Student: The target is L-ectoine synthase from Sporosarcina pasteurii: MIVRTIDEIIGTENEVESDTWTSRRLLLEKDGMGFSFHETIIYAGTETHIHYQNHLEAVYCVGGDGEIETVSDGKVYPIQDGTMYALDQHDEHYPRGGKTDMRLICTFNPPLVGTETHDENGVYPLLSKQPVGK

The starting design is a 70-residue minibinder: QFLPTRVEQIEGRLARNQAKLRDIQAQLYRVRADRGMDRAEAAAREAQLLYQIAYVQRKIAEVREKLRQQ

Structure prediction before any mutation:
């Protein structure tokens, strides 16, 4: 039996934050469940460029508002409390926080280890240094 | 379309970490004031909360430096 609270995660190495989001890791690969389980906050008015090339992700919105744009076709999906979306094709996308922070429960298969960076997962910051000369 | 300015994002990060610190400090106060809690449990919870306070204080310092460099 595993029981964890957000209060024991916040302000530790199991809460990873960026300028546009926070990820609170409740289950990771080492927990042996076959998936990882996270609370993620996408901050209001922000946009992040994400591409999980090595994981499928299913997401459930538990509060706030925002949207997801898929890169492959440019479709935009409004997200609100009760919306589920799944990146079943390893979809490259833009999650955007709306007028309020978009609060999400995220699952990954295979599970995240917890030491991944955006570069290791193929996520690109919008204004990062891209190797344009490749 | 466009992200908020980098300064606005960093300022938000600072404010969120300051709020985390205040909340963790309030939790520590409640643990210290709880006369009904088992002594070993209270000591363990206090030790964890002091770790979290130190961790968040380091993050605040890092974010302040990042903001100063803008």
């Amino acid at each position: 039996m595993i029981v964890r609270t957000i209060d024991e995660i916040i302000g530790t190495e199991n809460e990873v934050e960026s300028d546009t989001w926070t990820s609170r890791r409740l289950l990771l690969e080492k927990d042996g469940m076959g998936f990882s389980f996270h609370e993620t906050i996408i901050y209001a008015g922000t946009e992040t460029h994400i591409h999980y090339q090595n994981h499928l992700e299913a997401v459930y919105c538990v509060g706030g508002d925002g949207e997801i744009e898929t890169v492959s076709d440019g479709k935009v999906y409004p997200i609100q409390d009760g919306t589920m979306y799944a990146l079943d094709q390893h979809d490259e996308h833009y999650p955007r926080g709306g007028k309020t922070d978009m609060r999400l429960i995220c699952t990954f298969n295979p599970p995240l280890v917890g030491t991944e960076t955006h570069d290791e997962n193929g996520v690109y910051p919008l204004l990062s240094k891209q190797p344009v000369g490749k | 379309q466009f992200l908020p300015t980098r300064v606005e994002q960093i300022e938000g990060r600072l404010a969120r970490n300051q709020a985390k610190l205040r909340d963790i400090q309030a939790q520590l106060y409640r643990v210290r004031a709880d006369r009904g809690m088992d002594r070993a449990e209270a000591a363990a919870r206090e030790a964890q909360l002091l770790y979290q306070i130190a961790y968040v204080q380091r993050k605040i310092a890092e974010v302040r430096e990042k903001l100063r460099q803008q």

Where does it sit?

Tutor: Its two helices lie against the target's acidic stretch from Asp7 to Asp19, and its N-terminal loop reaches target Gly45 to Glu47. Every structure and outcome here is computed, not measured. Each step alters the template, meaning the best design so far.

Student: What does Q1N/I24W do?

Tutor: It underperforms the starting design by a wide margin in silico. Binder Gln1 has no stable contact, and Ile24 on the first helix only grazes target Ile10. A bulky tryptophan may not fit there, but the variant yields no reliable pose to confirm that.

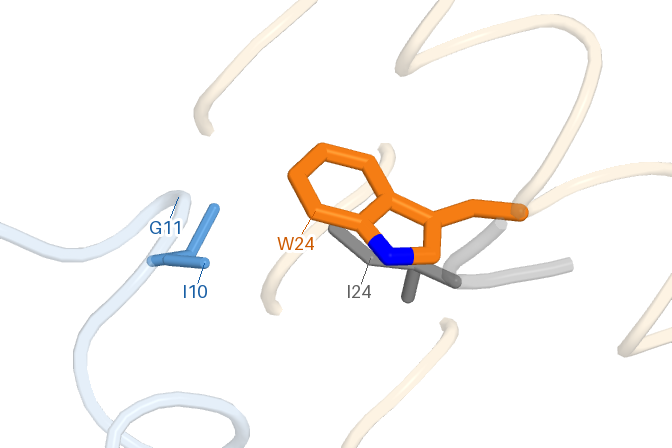
I24W is shown near target Ile10 and Gly11, with the old side chain gray, the new one orange and target residues blue. The close-ups each come from a single predicted structure, whose polar contacts are dashed; the discussion ignores those that don't recur across predictions.

Student: And I24L/Y55F?

Tutor: It performs on a par with the template, which stays. Binder Leu24 loses the faint contact with target Ile10. On the second helix, Phe55 covers target Gly11, Thr12 and Glu13 as tyrosine does, suggesting that the hydroxyl is dispensable.

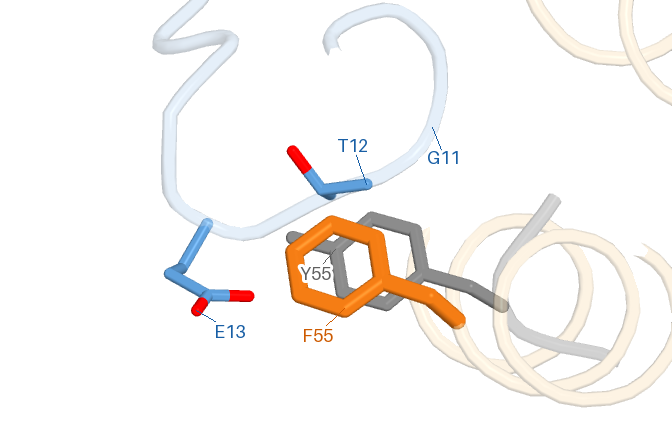
Y55F is shown against target Gly11, Thr12 and Glu13.

Student: How does L3F/K59R fare?

Tutor: It outperforms the template in silico and replaces it. Binder Lys59 has no lasting contact, whereas Arg59 forms salt bridges with target Glu15 and Glu17 and a hydrogen bond to the Glu15 backbone. In the binder's loop, Phe3 rests on target Gly45, while Leu3 lies on Thr46 and Glu47. Arginine's broad, positive tip is the likelier source of the gain, though this step does not separate the changes.

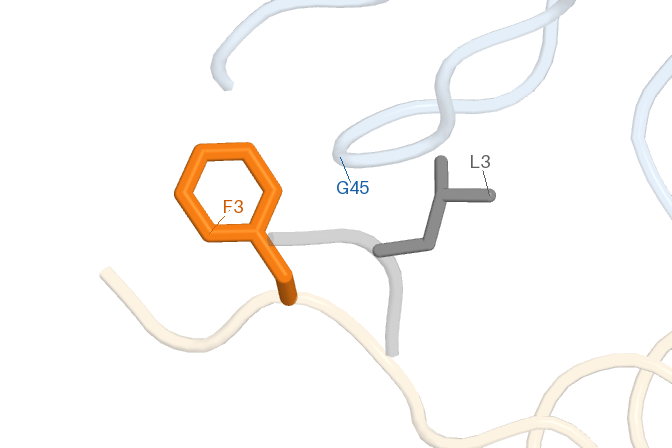
L3F is shown near target Gly45, with the old binder laid onto the new pose.

Student: What about F3L/E65Q?

Tutor: The result is about level, so the template stands. Binder Leu3 now touches target Gly45 as Phe3 does, and position 65 stays out of contact. Since restoring leucine costs little, the previous gain probably comes from Arg59.

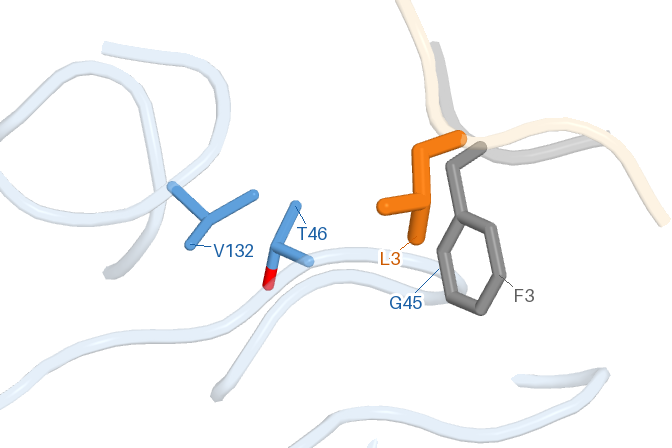
F3L is shown with target Gly45, Thr46 and Val132.

Student: What happens with Q48R/Y55S?

Tutor: That underperforms in silico. Binder Arg48 improves on glutamine's marginal contacts, leaning on target Glu8 and bonding to the Asp7 backbone. Ser55, however, trades the ring's coverage of target Gly11 to Glu13 for a hydrogen bond to the Gly11 backbone. The lost packing plausibly outweighs the new bonds.

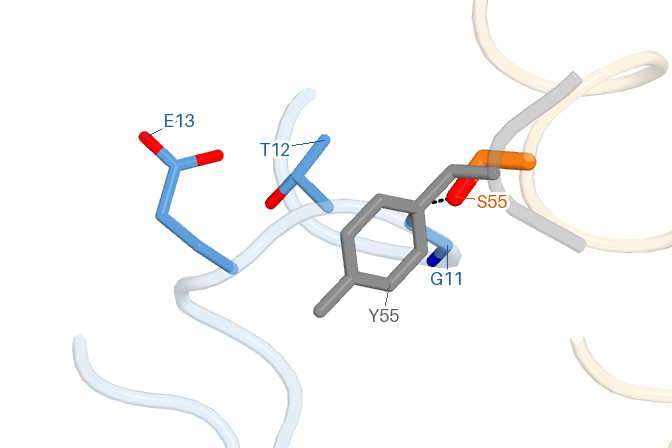
Y55S is shown beside target Gly11, Thr12 and Glu13.

Student: And I10Y/N17D?

Tutor: In silico it underperforms heavily. Binder Asn17 hydrogen-bonds to target Glu17, whereas Asp17 puts a negative charge beside it, and binder Arg13 loses its bridge to that glutamate too. Repulsion is a reasonable explanation, although Tyr10, which loses isoleucine's light touch on target Asp19, may contribute.

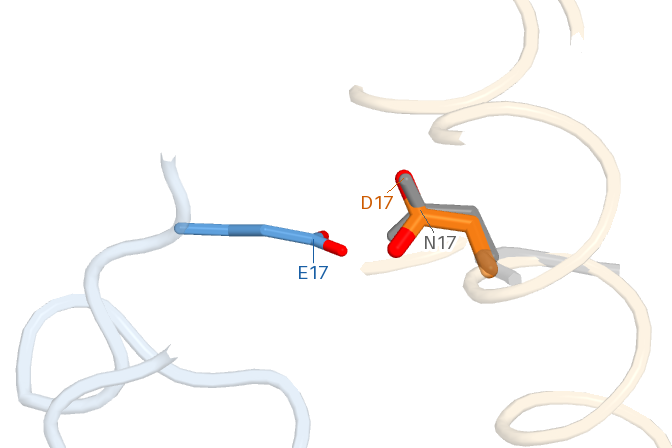
N17D is shown near target Glu17, with the old binder laid onto the new pose.

Student: What comes of E11R/Y51R/Y55F?

Tutor: It roughly matches the template and is not kept. Binder position 11 makes no steady contact either way, and Phe55 preserves the ring's packing. Arg51 gives up tyrosine's contacts with target Thr12 and Glu13, so those seem to matter little, unless another change compensates.

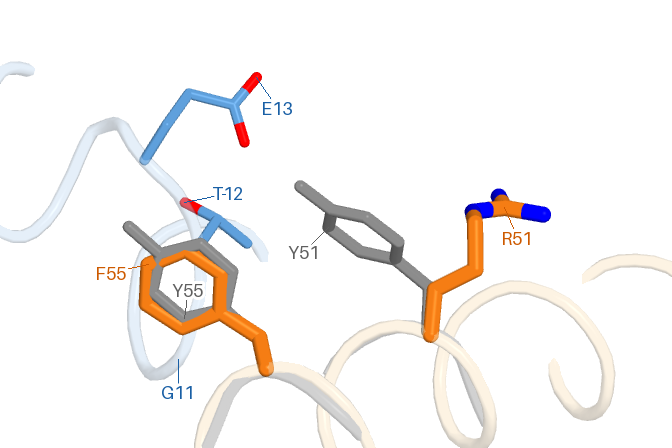
Y55F and Y51R are shown with target Gly11, Thr12 and Glu13.

Student: How about Q27R/L50Q/Q57R?

Tutor: This step slightly outperforms the template in silico, and all three changes carry forward. Binder Gln27 hardly reaches target Asp7, but the longer, positive Arg27 lies against it and forms a salt bridge. That may explain the gain, although positions 50 and 57, out of contact before and after, could act indirectly.

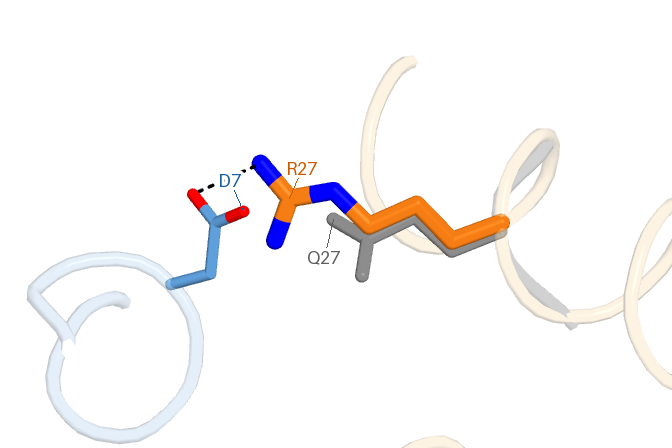
Q27R is shown beside target Asp7.

Student: What does F3N/R13N do?

Tutor: It underperforms slightly in silico. Binder Arg13 pairs with target Glu17 and Asp19, while the short, neutral Asn13 only bonds to the Ser18 backbone. Binder Asn3 leaves target Gly45 for Glu47, bonding to its backbone. New packing by binder Phe2 may cushion the loss of the salt bridges.

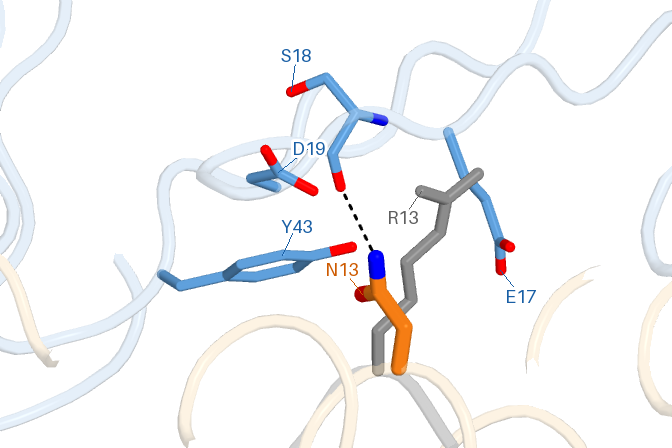
R13N is shown with target Glu17, Ser18, Asp19 and Tyr43.

Student: And P4R/M37R?

Tutor: By a small margin it outperforms the template in silico, and takes its place. Binder Pro4 simply rests on target Gly45. Arg4 makes a backbone-to-backbone hydrogen bond with that glycine and also bonds to the backbone of target Ala44, while binder Phe3 gains contact with target Arg96. Removing proline frees a backbone NH and may let the loop settle better. Position 37 stays off the interface, and its share is unknown.

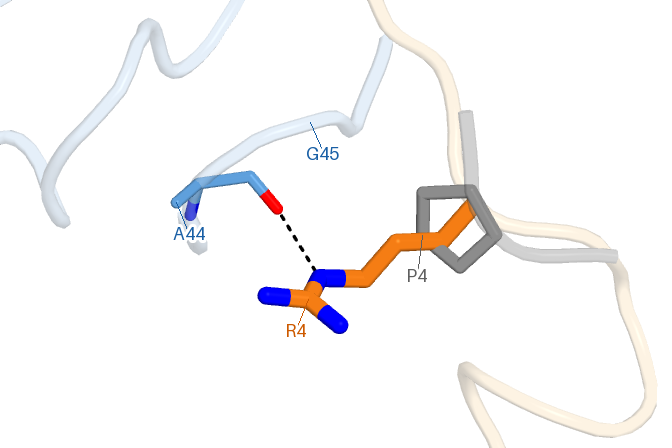
P4R is shown next to target Ala44 and Gly45.

Student: How does I10L/N17K do?

Tutor: It underperforms severely in silico. In the template, binder Ile10 brushes target Asp19 and Asn17 bonds to target Glu17, but the variant has no dependable pose to compare. Lysine might seem suited to an acidic patch, yet it could crowd binder Arg13 and Lys20. That is only a guess, and Leu10 may share the blame.

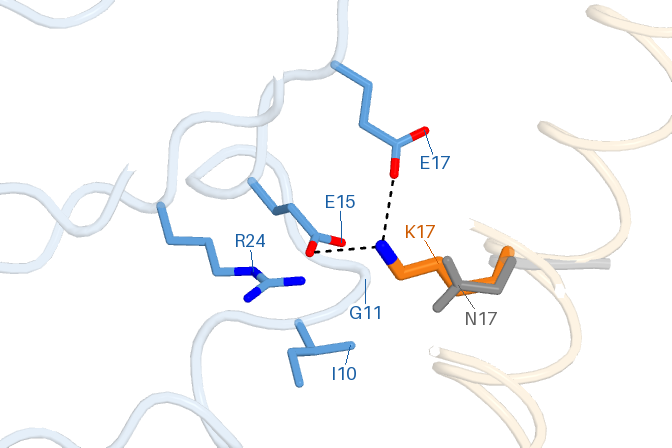
N17K is shown near target Glu15, Glu17 and Arg24, with the old binder laid onto the new pose.

Student: What about Q9T/R13L/Y55Q?

Tutor: This one underperforms by a long way in silico. Binder Thr9 keeps glutamine's contact with target Asp19. Leu13 touches target Glu17 and Tyr43 but cannot form arginine's salt bridges, and Gln55 reaches only Gly11 of the target loop that tyrosine covers. Losing charge pairing and ring packing together probably accounts for the drop.

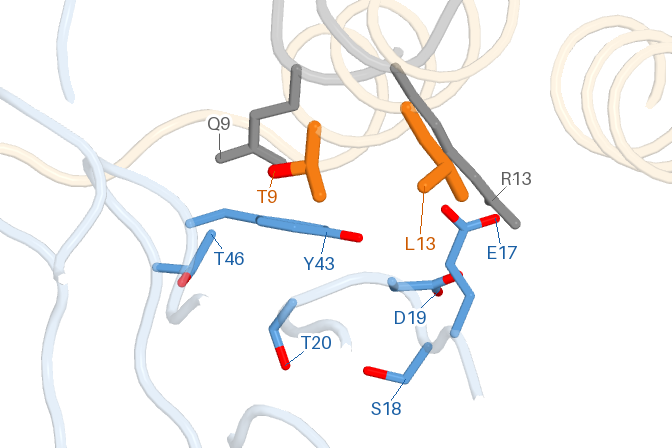
R13L and Q9T are shown with target Glu17, Ser18, Asp19 and Tyr43.

Student: And K20N/Y55T/R59H?

Tutor: In silico, it greatly underperforms the template. Binder Asn20 still touches target Ile10 but loses lysine's bridges to Glu15 and Glu17. His59 loses arginine's bridges to the same pair and only skims Glu17. Thr55 holds just target Gly11, by packing and a backbone bond. Each loss could matter, and their shares cannot be separated.

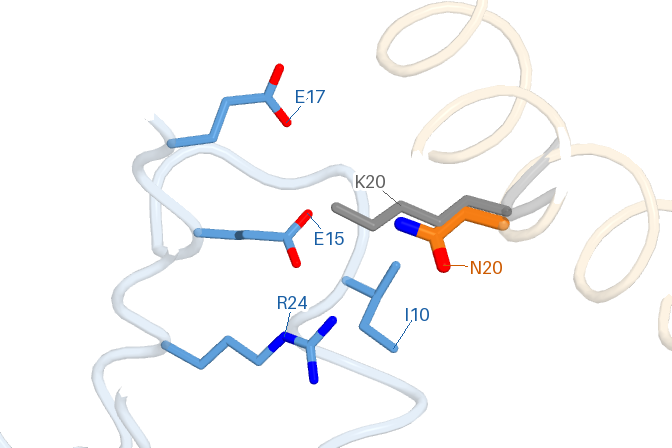
K20N is shown among target Ile10, Glu15, Glu17 and Arg24.

Student: What happens with F3Y/Q52N?

Tutor: It underperforms sharply in silico. Binder Tyr3 keeps phenylalanine's contacts with target Thr46 and Arg96, exchanging Glu47 for Gly45. Binder Gln52 hydrogen-bonds to the backbone of target Asp7 and Ile10, whereas Asn52, one methylene shorter, scarcely reaches them. Lost reach seems the likelier cause, though the added hydroxyl at position 3 is not ruled out.

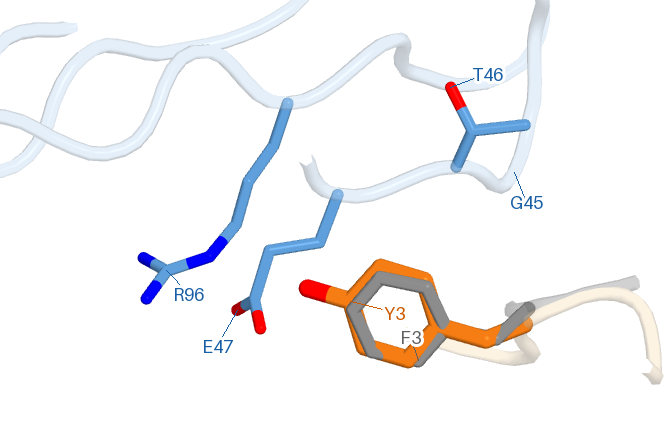
F3Y is shown with target Gly45, Thr46, Glu47 and Arg96.

Student: How does R4L/Q9Y/R59H fare?

Tutor: It underperforms the template by a large margin in silico. Binder Tyr9 spreads beyond target Asp19 to Thr20, Thr46 and Pro125 through Leu127. Leu4 keeps the backbone bond to target Gly45 but loses Ala44, and His59 hydrogen-bonds to target Glu17 without arginine's salt bridges. The wider packing apparently cannot make up for those losses, histidine being shorter and mostly uncharged.

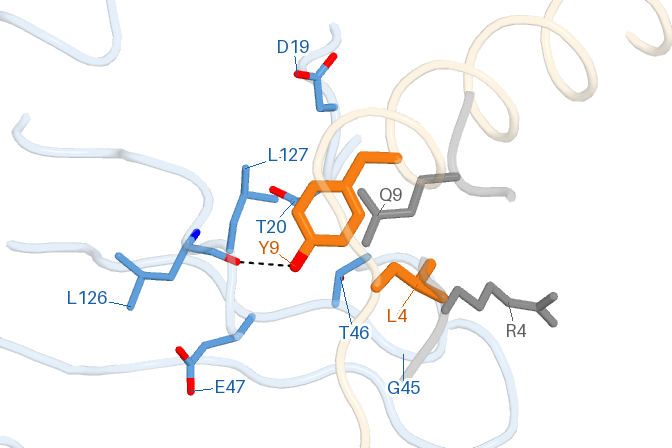
Q9Y and R4L are shown with target Asp19, Thr20, Gly45, Thr46, Leu126 and Leu127.

Student: And Q48Y/Y51W?

Tutor: It comes out about even, and the template stays. Binder Tyr48 keeps the bond that Gln48 now makes to the backbone of target Glu8, and adds packing there. Trp51 lies on target Thr12 and Glu13 without tyrosine's hydrogen bond. Larger rings here seem tolerated but bring no clear benefit.

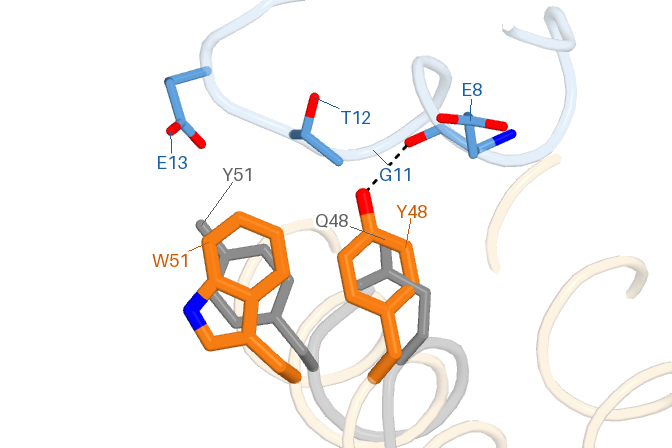
Y51W and Q48Y are shown with target Glu8, Gly11, Thr12 and Glu13.

Student: Which design is best overall?

Tutor: The template carrying L3F/P4R/Q27R/M37R/L50Q/Q57R/K59R, which far outperforms the start in silico and has a confidently predicted interface. Its sequence is: QFFRTRVEQIEGRLARNQAKLRDIQARLYRVRADRGRDRAEAAAREAQLQYQIAYVRRRIAEVREKLRQQ

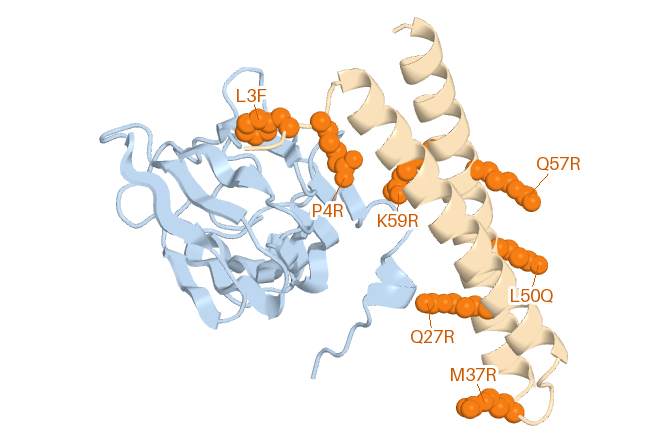
The whole final complex is shown with the target pale blue, the binder pale orange and side chains that differ from the start as orange spheres.

Student: So what does this target want from a binder?

Tutor: The predictions favor long, positive side chains facing target Glu15, Glu17 and Asp19. Binder Arg59 has the best support, joined by Arg13 and Lys20. Beside them, the small, neutral Asn17 is favored, since variants with either charge there fare far worse.

Along target Asp7 to Glu13, they favor an aromatic ring at binder position 55, tyrosine or phenylalanine, and glutamine's reach to the backbone at 52. Smaller predicted gains accompany binder Arg27 beside target Asp7, though its salt bridge does not persist in the final model, and binder Arg4 bonding to target Ala44 and Gly45. Binder positions 48 and 51 look more forgiving.

The changes come in groups, so most attributions remain inferences. Still, the predictions argue against tryptophan at binder position 24, charge at 17, shortening 52, removing the ring at 55, and giving up the central salt bridges, even for more packing elsewhere.